# A nanobody at the surface of a cupin domain

The starting design is a nanobody modelled against a cupin type-2 domain-containing protein from unclassified Methanomicrobiales, with all three CDR loops touching the target. Its pose and every binding effect described here come from structure-based prediction, not measurement.

Target sequence: MDIQNLFRRVEEAPVDQKTGIRITRITGDEHFSLFAAEIAPQTKLRPHYHESGIEIYQIIEGTGTMKTGRQENGTPVWSEEFPVSRGDCFTIKEGMVHQLANHGSEPLMAAFICPPSHLEGDRFFIA

Starting nanobody: DVQLQASGGGSVQAGGSLRLSCVASQNLFNYVPMGWYRQVPGSQRERVALILDDSIKYAGSVEGRFTISRDNAKNSIYLQMNNLKPEDSAVYYCRADFADEYWGQGTQVTVSS

Modelled complex:
């Protein structure tokens, strides 16, 4: 058994300097993987969706906003926007466009469980 | 800021070999998926090989002939392509899957009959 510490793993991961985000796989296999991201203040992920499988999110630290919707011809059509905070858990369903954003002054840390393809070939950025 | 530079393309006869290289501007390995894609004009890019930590995946059409590898000291991944077929002719791209997707410049591989 390989024990990983989520906080240490994310802290060791390189920052994506274009976006200000750290993201990496924590543990898992080719069927399910646990990923974690640290999102810097005033930073948002690009909107995207996945064709197969769900993502289960857990907000570990901080606060932010999760926008969800659909896409039309490469443009997001937002349906809902939720404030999220430490301890919140939720599911992103197949085809659902989503964007996690940190509008605050402190880092936002989230973990999510999904097929690893969601950070590979089954991730479709829009806008 | 994340820059990927691919090289090593060229022309070979069927059955020949080529080795592609991709140098990253940051130490990315063991943290994010990296890999090789290819594209024939008029088609979507297709994944050829992927590496994350010790996990490696190949497209079925290249398995047994292509080998992806990495050299962390050089911030590089490689694609060793053996027993090349005309069907392998394409522009090959390296990619890193961070919070955003980052692509290298393409390198042309042409395999003659």
């Amino acid at each position: 058994m390989d024990i990983q510490n989520l906080f240490r793993r994310v802290e060791e991961a390189p920052v994506d300097q274009k976006t200000g985000i750290r993201i990496t796989r924590i543990t898992g296999d080719e069927h399910f993987s646990l990923f974690a991201a640290e999102i810097a203040p005033q930073t948002k992920l690009r909107p995207h969706y996945h064709e197969s499988g769900i993502e289960i999110y857990q907000i570990i630290e901080g606060t932010g906003t999760m926008k969800t919707g659909r896409q039309e011809n490469g443009t997001p059509v937002w349906s809902e926007e939720f404030p999220v905070s430490r301890g919140d858990c939720f599911t992103i369903k197949e085809g659902m466009v989503h964007q996690l954003a940190n509008h605050g002054s402190e880092p936002l840390m989230a973990a999510f469980i999904c097929p690893p393809s969601h950070l590979e070939g089954d991730r479709f950025f829009i806008a | 800021d994340v820059q990927l530079q691919a090289s090593g393309g060229g022309s070979v006869q069927a059955g020949g070999s080529l080795r592609l290289s991709c140098v990253a501007s940051q130490n990315l390995f063991n943290y994010v998926p990296m890999g090789w894609y290819r594209q024939v004009p008029g088609s979507q890019r297709e994944r050829v090989a992927l590496i994350l930590d010790d996990s490696i995946k190949y497209a079925g059409s290249v398995e047994g002939r292509f080998t992806i590898s990495r050299d962390n000291a050089k911030n590089s991944i490689y694609l060793q392509m053996n027993n090349l077929k005309p069907e392998d002719s394409a522009v090959y791209y390296c990619r890193a899957d961070f919070a955003d997707e980052y692509w290298g410049q393409g390198t042309q591989v042409t395999v003659s009959s």

Numbering is sequential along each chain, not an antibody scheme. CDR1 lies against the target's R9, E12 to P14 and T24, and CDR2 meets R9 and R25. CDR3 spans the target's D16 to I21, R46 and the stretch from L119 to F125. Mutations are always in the binder, and each variant is built on and compared with the template, the best design so far.

## CDR1 and CDR3 along the target's loops

Y31F, in CDR1, is predicted to bind about as well as the template. The ring still lies against the target's E12, A13, P14 and T24, and the backbone hydrogen bond to T24 survives, although contact with R9 fades. The hydroxyl seems dispensable, and the template stays.

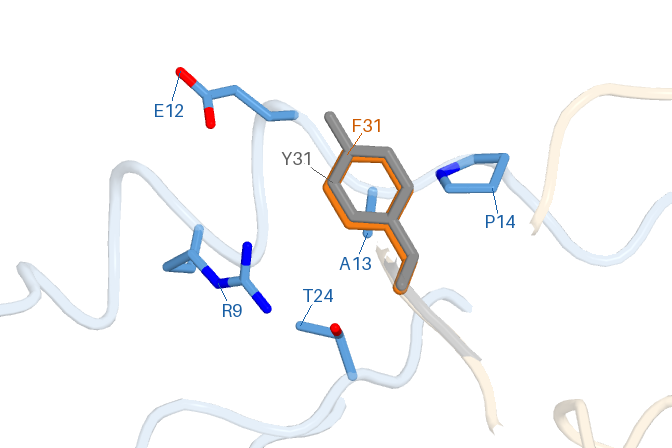
Y31F beside the target's R9, E12, A13, P14 and T24, with the old side chain gray, the new one orange and target residues blue. Each close-up shows one of several predicted models, with close polar atoms joined by dashes; the text goes by what most predictions agree on, which may be fewer bonds.

In the modelling, D97E with E101G weakens binding greatly. In the template's CDR3, D97 touches the target's L119 and E120 and forms a salt bridge with R123, while E101 rests against F125. The variant cannot be placed reliably, so we cannot tell whether the longer acid or the flexible glycine is responsible.

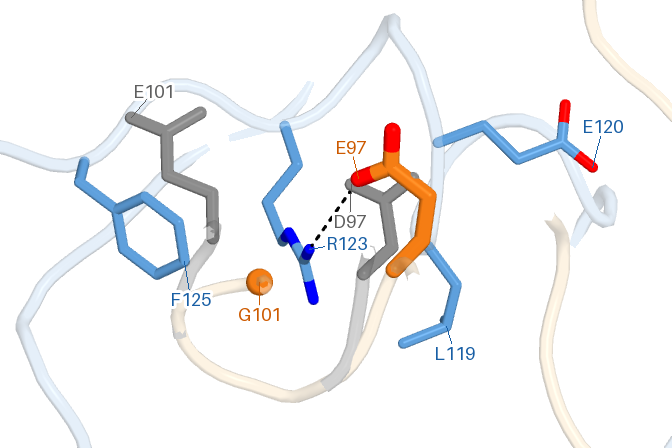
D97E and E101G near the target's L119, E120, R123 and F125.

D100L, also in CDR3, is predicted to make a better binder. Aspartate forms salt bridges with the target's K18 and R46. Leucine instead nestles against K18, T19, R46 and F125, with a backbone hydrogen bond to D16. Lysine and arginine have long hydrocarbon stems, and covering these and F125 plausibly outweighs exposed charge pairs. D100L enters the template, even though the binder's D97 loses its bridge to R123.

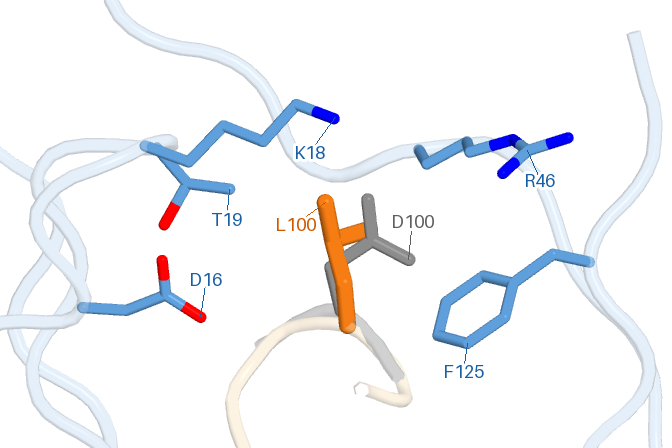
D100L among the target's D16, K18, T19, R46 and F125.

The N30P variant probably binds as strongly as the template, by prediction, and is not kept. The backbone hydrogen bond from this CDR1 position to the target's R9 gives way to a glancing contact, and the binder's D53 loses its bridge to R25. Neither appears essential here.

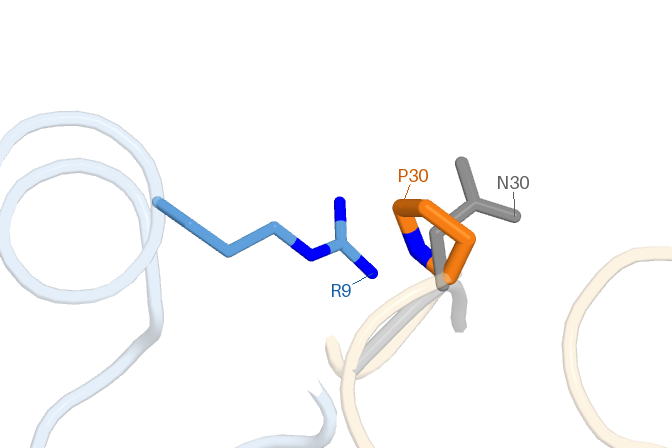
N30P next to the target's R9.

With A99L, predicted binding is far worse. This CDR3 alanine sits against the target's D16, T19 and I21, its backbone hydrogen-bonded to D16. No dependable pose emerges with leucine, which suggests that the space is too tight for it.

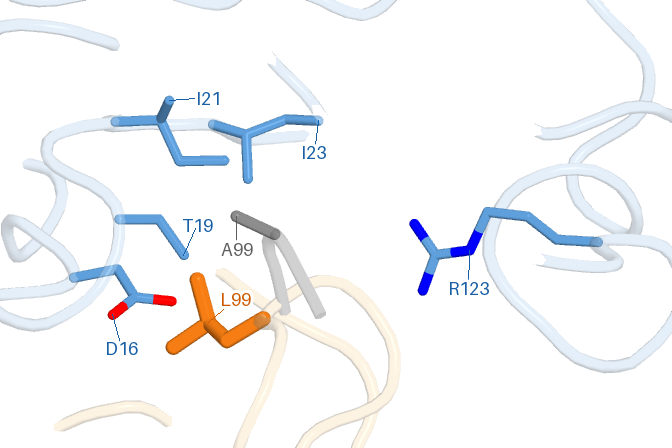
A99L with the target's D16, T19, I21, I23 and R123.

## The target's arginines and the neighbouring surface

Y31F together with S55D strengthens binding in the model. F31 keeps the tyrosine's contacts. In CDR2, S55 has no lasting partner, whereas D55 forms a salt bridge with the target's R25 as the binder's D53 loses its own. The earlier neutral result for Y31F points toward the new acid, though S55D is never tested alone. Both mutations carry forward.

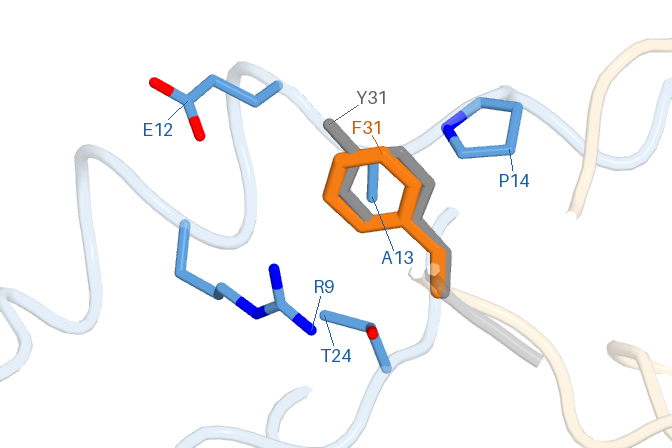
Y31F against the target's R9, E12, A13, P14 and T24.

D53E with F98M is predicted to give a better binder. D53 only grazes the target's R25, while the longer glutamate bridges to R9 and R25. In CDR3, methionine keeps the phenylalanine's contacts with P14 and D16 and its backbone bond to R123, but lets go of V15 and I23. The binder's D97 regains its bridge to R123, while its R47 loses one to E120. The credit cannot be divided, and both mutations join the template.

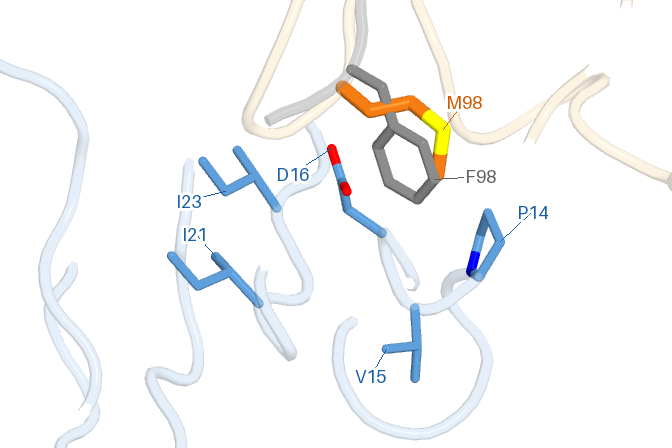
F98M beside the target's P14, V15, D16, I21 and I23.

The variant combining L52V and E53D probably binds less strongly, according to the model. L52 leans on the target's R25, and the shorter valine falls out of contact. D53 still bridges to R9 and R25, so the lost leucine contact is a tempting explanation, but neither change is isolated. The template keeps L52 and E53.

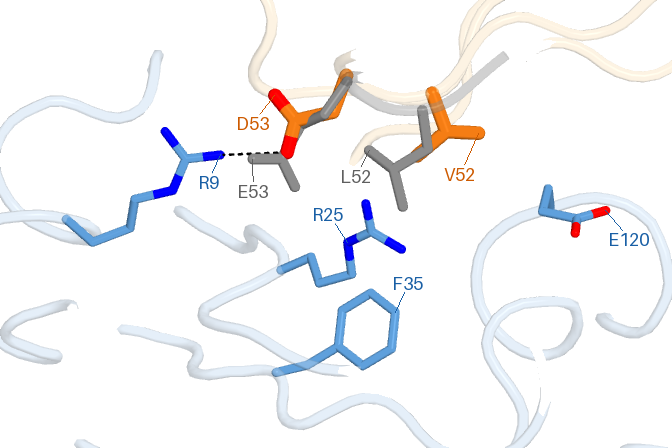
L52V and E53D with the target's R9, R25, F35 and E120.

## CDR3 and the loops beside it

With M98G, predicted binding is worse. The backbone bond to the target's R123 remains, but glycine has no side chain to cover P14 and D16. The binder's F31 and A99 also lose backbone bonds to T24 and D16, respectively. New CDR1 contacts with I23 and R25 apparently fail to compensate.

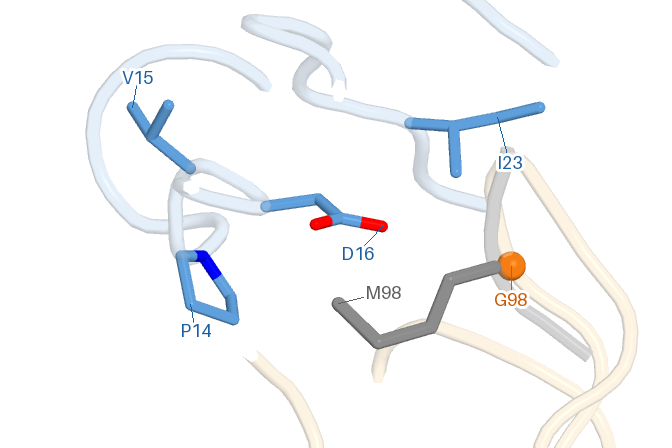
M98G near the target's P14, V15, D16 and I23.

L52I with A99K weakens computed binding greatly. No trustworthy pose remains to show what replaces L52's contact with the target's R25, or A99's fit against D16, T19 and I21. Crowding by lysine would agree with the A99L result, although isoleucine may contribute.

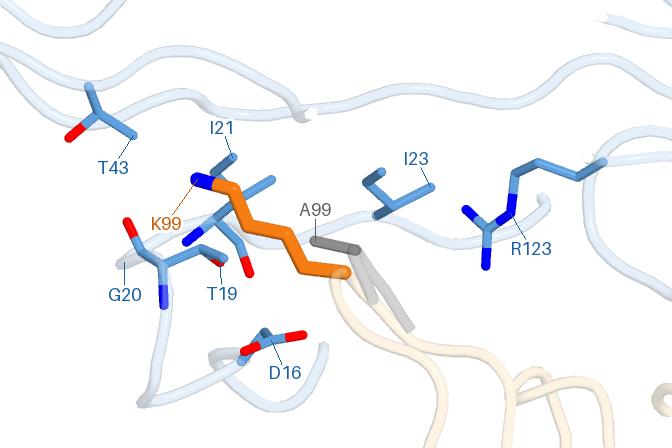
A99K, laid onto the earlier design's pose, among the target's D16, T19, G20, I21 and I23.

D97W with Y102H is expected to make a worse binder. Tryptophan still touches the target's L119 and E120 and hydrogen-bonds to the E120 backbone, but cannot form a salt bridge with R123. Histidine keeps the tyrosine's hydrogen bond to D16 while losing its packing there. The binder's P33 and R95 also lose their hold around E120, perhaps displaced by the large ring, though either mutation could be costly.

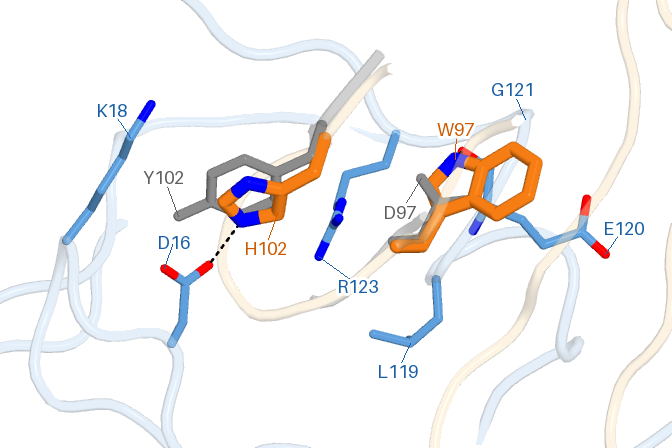
D97W and Y102H with the target's D16, K18, L119, E120 and R123.

The variant carrying P33K and D97N probably binds far less strongly, as modelled. In CDR1, lysine gains a salt bridge to the target's E120 but gives up proline's contact with L119. N97 trades packing and the R123 salt bridge for hydrogen bonds to R123 and the L119 backbone. The binder's L50 also leaves E120. Polar bonds may be a poor substitute for close fit here, and losing proline may loosen the loop.

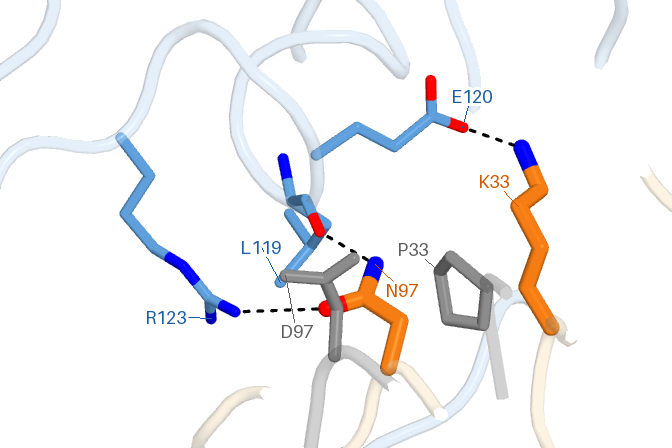
P33K and D97N near the target's L119, E120 and R123.

With M98K, predicted binding is far worse. Like glycine, lysine retains the backbone bond to the target's R123 but loses contact with P14 and D16. Its length resembles methionine's, so the likely problem is a charged tip where a nonpolar side chain fits, despite the acidic D16 nearby.

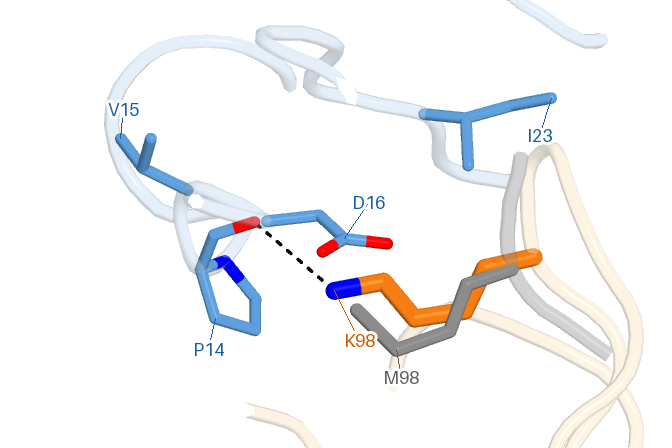
M98K beside the target's P14, V15, D16 and I23.

A99S with E101D leaves computed binding about unchanged. Serine stays against the target's D16 and I21 and hydrogen-bonds to D16 and T19, while D101 touches F125 as glutamate does. This fits the idea that position 99 accepts small side chains. The template keeps A99 and E101.

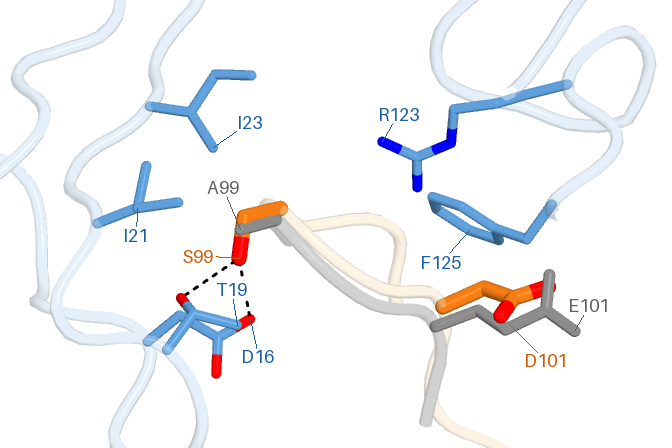
A99S and E101D with the target's D16, T19, I21, R123 and F125.

## Within CDR1

M34A is predicted to make a better binder. Neither methionine nor alanine makes sustained contact with the target, so direct contacts do not explain this. The loop may settle differently: the binder's Q26 replaces L28 against the target's P14, V32 reaches I23, and F31 gains a backbone-to-backbone bond with R25. M34A is kept, although the binder's D97 loses its bridge to R123 and M98 leaves P14.

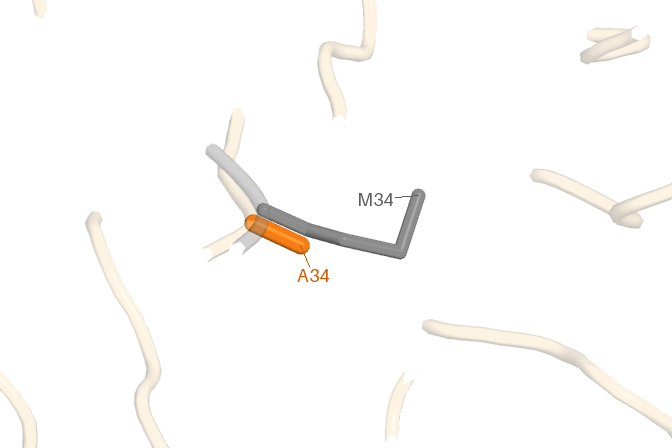
M34A, with no target residue close enough to be drawn.

The F31L variant probably binds less strongly, by prediction. Leucine keeps contact with the target's E12 and P14 and the backbone bond to T24, but loses packing against R9, A13 and T24 and the backbone bond with R25. A broad, flat ring seems to cover this patch better, so F31 stays.

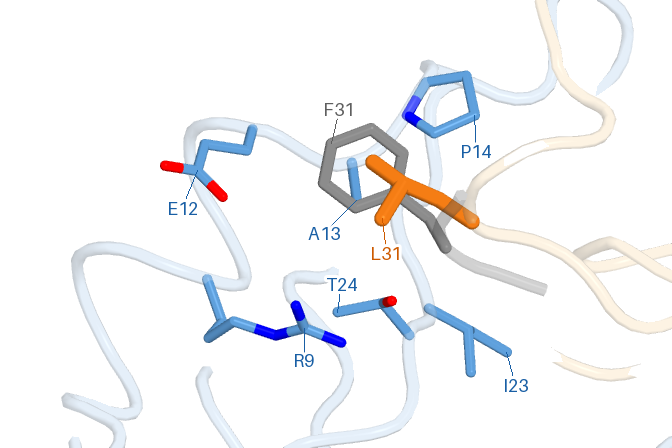
F31L against the target's R9, E12, A13, P14, I23 and T24.

## What this target wants from a binder

The best design carries Y31F, M34A, D53E, S55D, F98M and D100L. It has a confidently modelled interface and is predicted to bind far better than the start.

Final nanobody: DVQLQASGGGSVQAGGSLRLSCVASQNLFNFVPAGWYRQVPGSQRERVALILEDDIKYAGSVEGRFTISRDNAKNSIYLQMNNLKPEDSAVYYCRADMALEYWGQGTQVTVSS

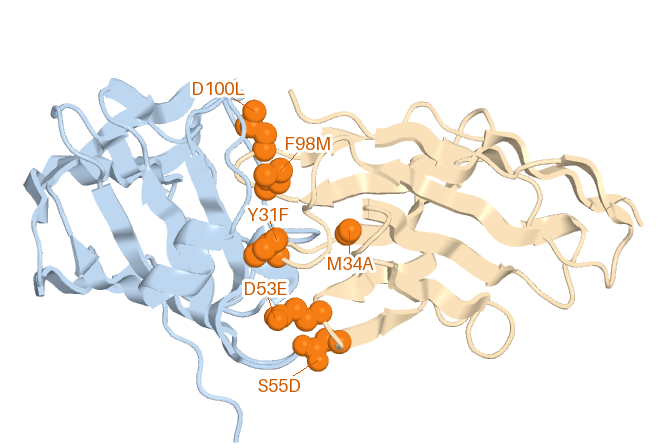
The whole final complex, with the target pale blue, the binder pale orange and side chains that differ from the start as orange spheres.

In CDR1, the predictions favor an aromatic ring at position 31, covering the target's R9, E12 to P14 and T24, with alanine nearby at 34. In CDR2, they favor acids at 53 and 55 facing the target's R9 and R25, with L52 against R25, although that evidence comes from paired mutations.

In CDR3, they favor a sizeable nonpolar side chain at 98, a small one at 99 beside the target's I21, and leucine at 100 against T19, R46 and F125. The binder's P33 and D97, against L119 and E120, and its Y102, against D16, are best retained, since every variant altering them fares worse, though always with a second change.

The predictions argue against leucine at 31, glycine or lysine at 98, and bulk at 99. They also caution against choosing residues by charge alone: beside the target's K18 and R46, a well-fitting leucine is favored over an acid.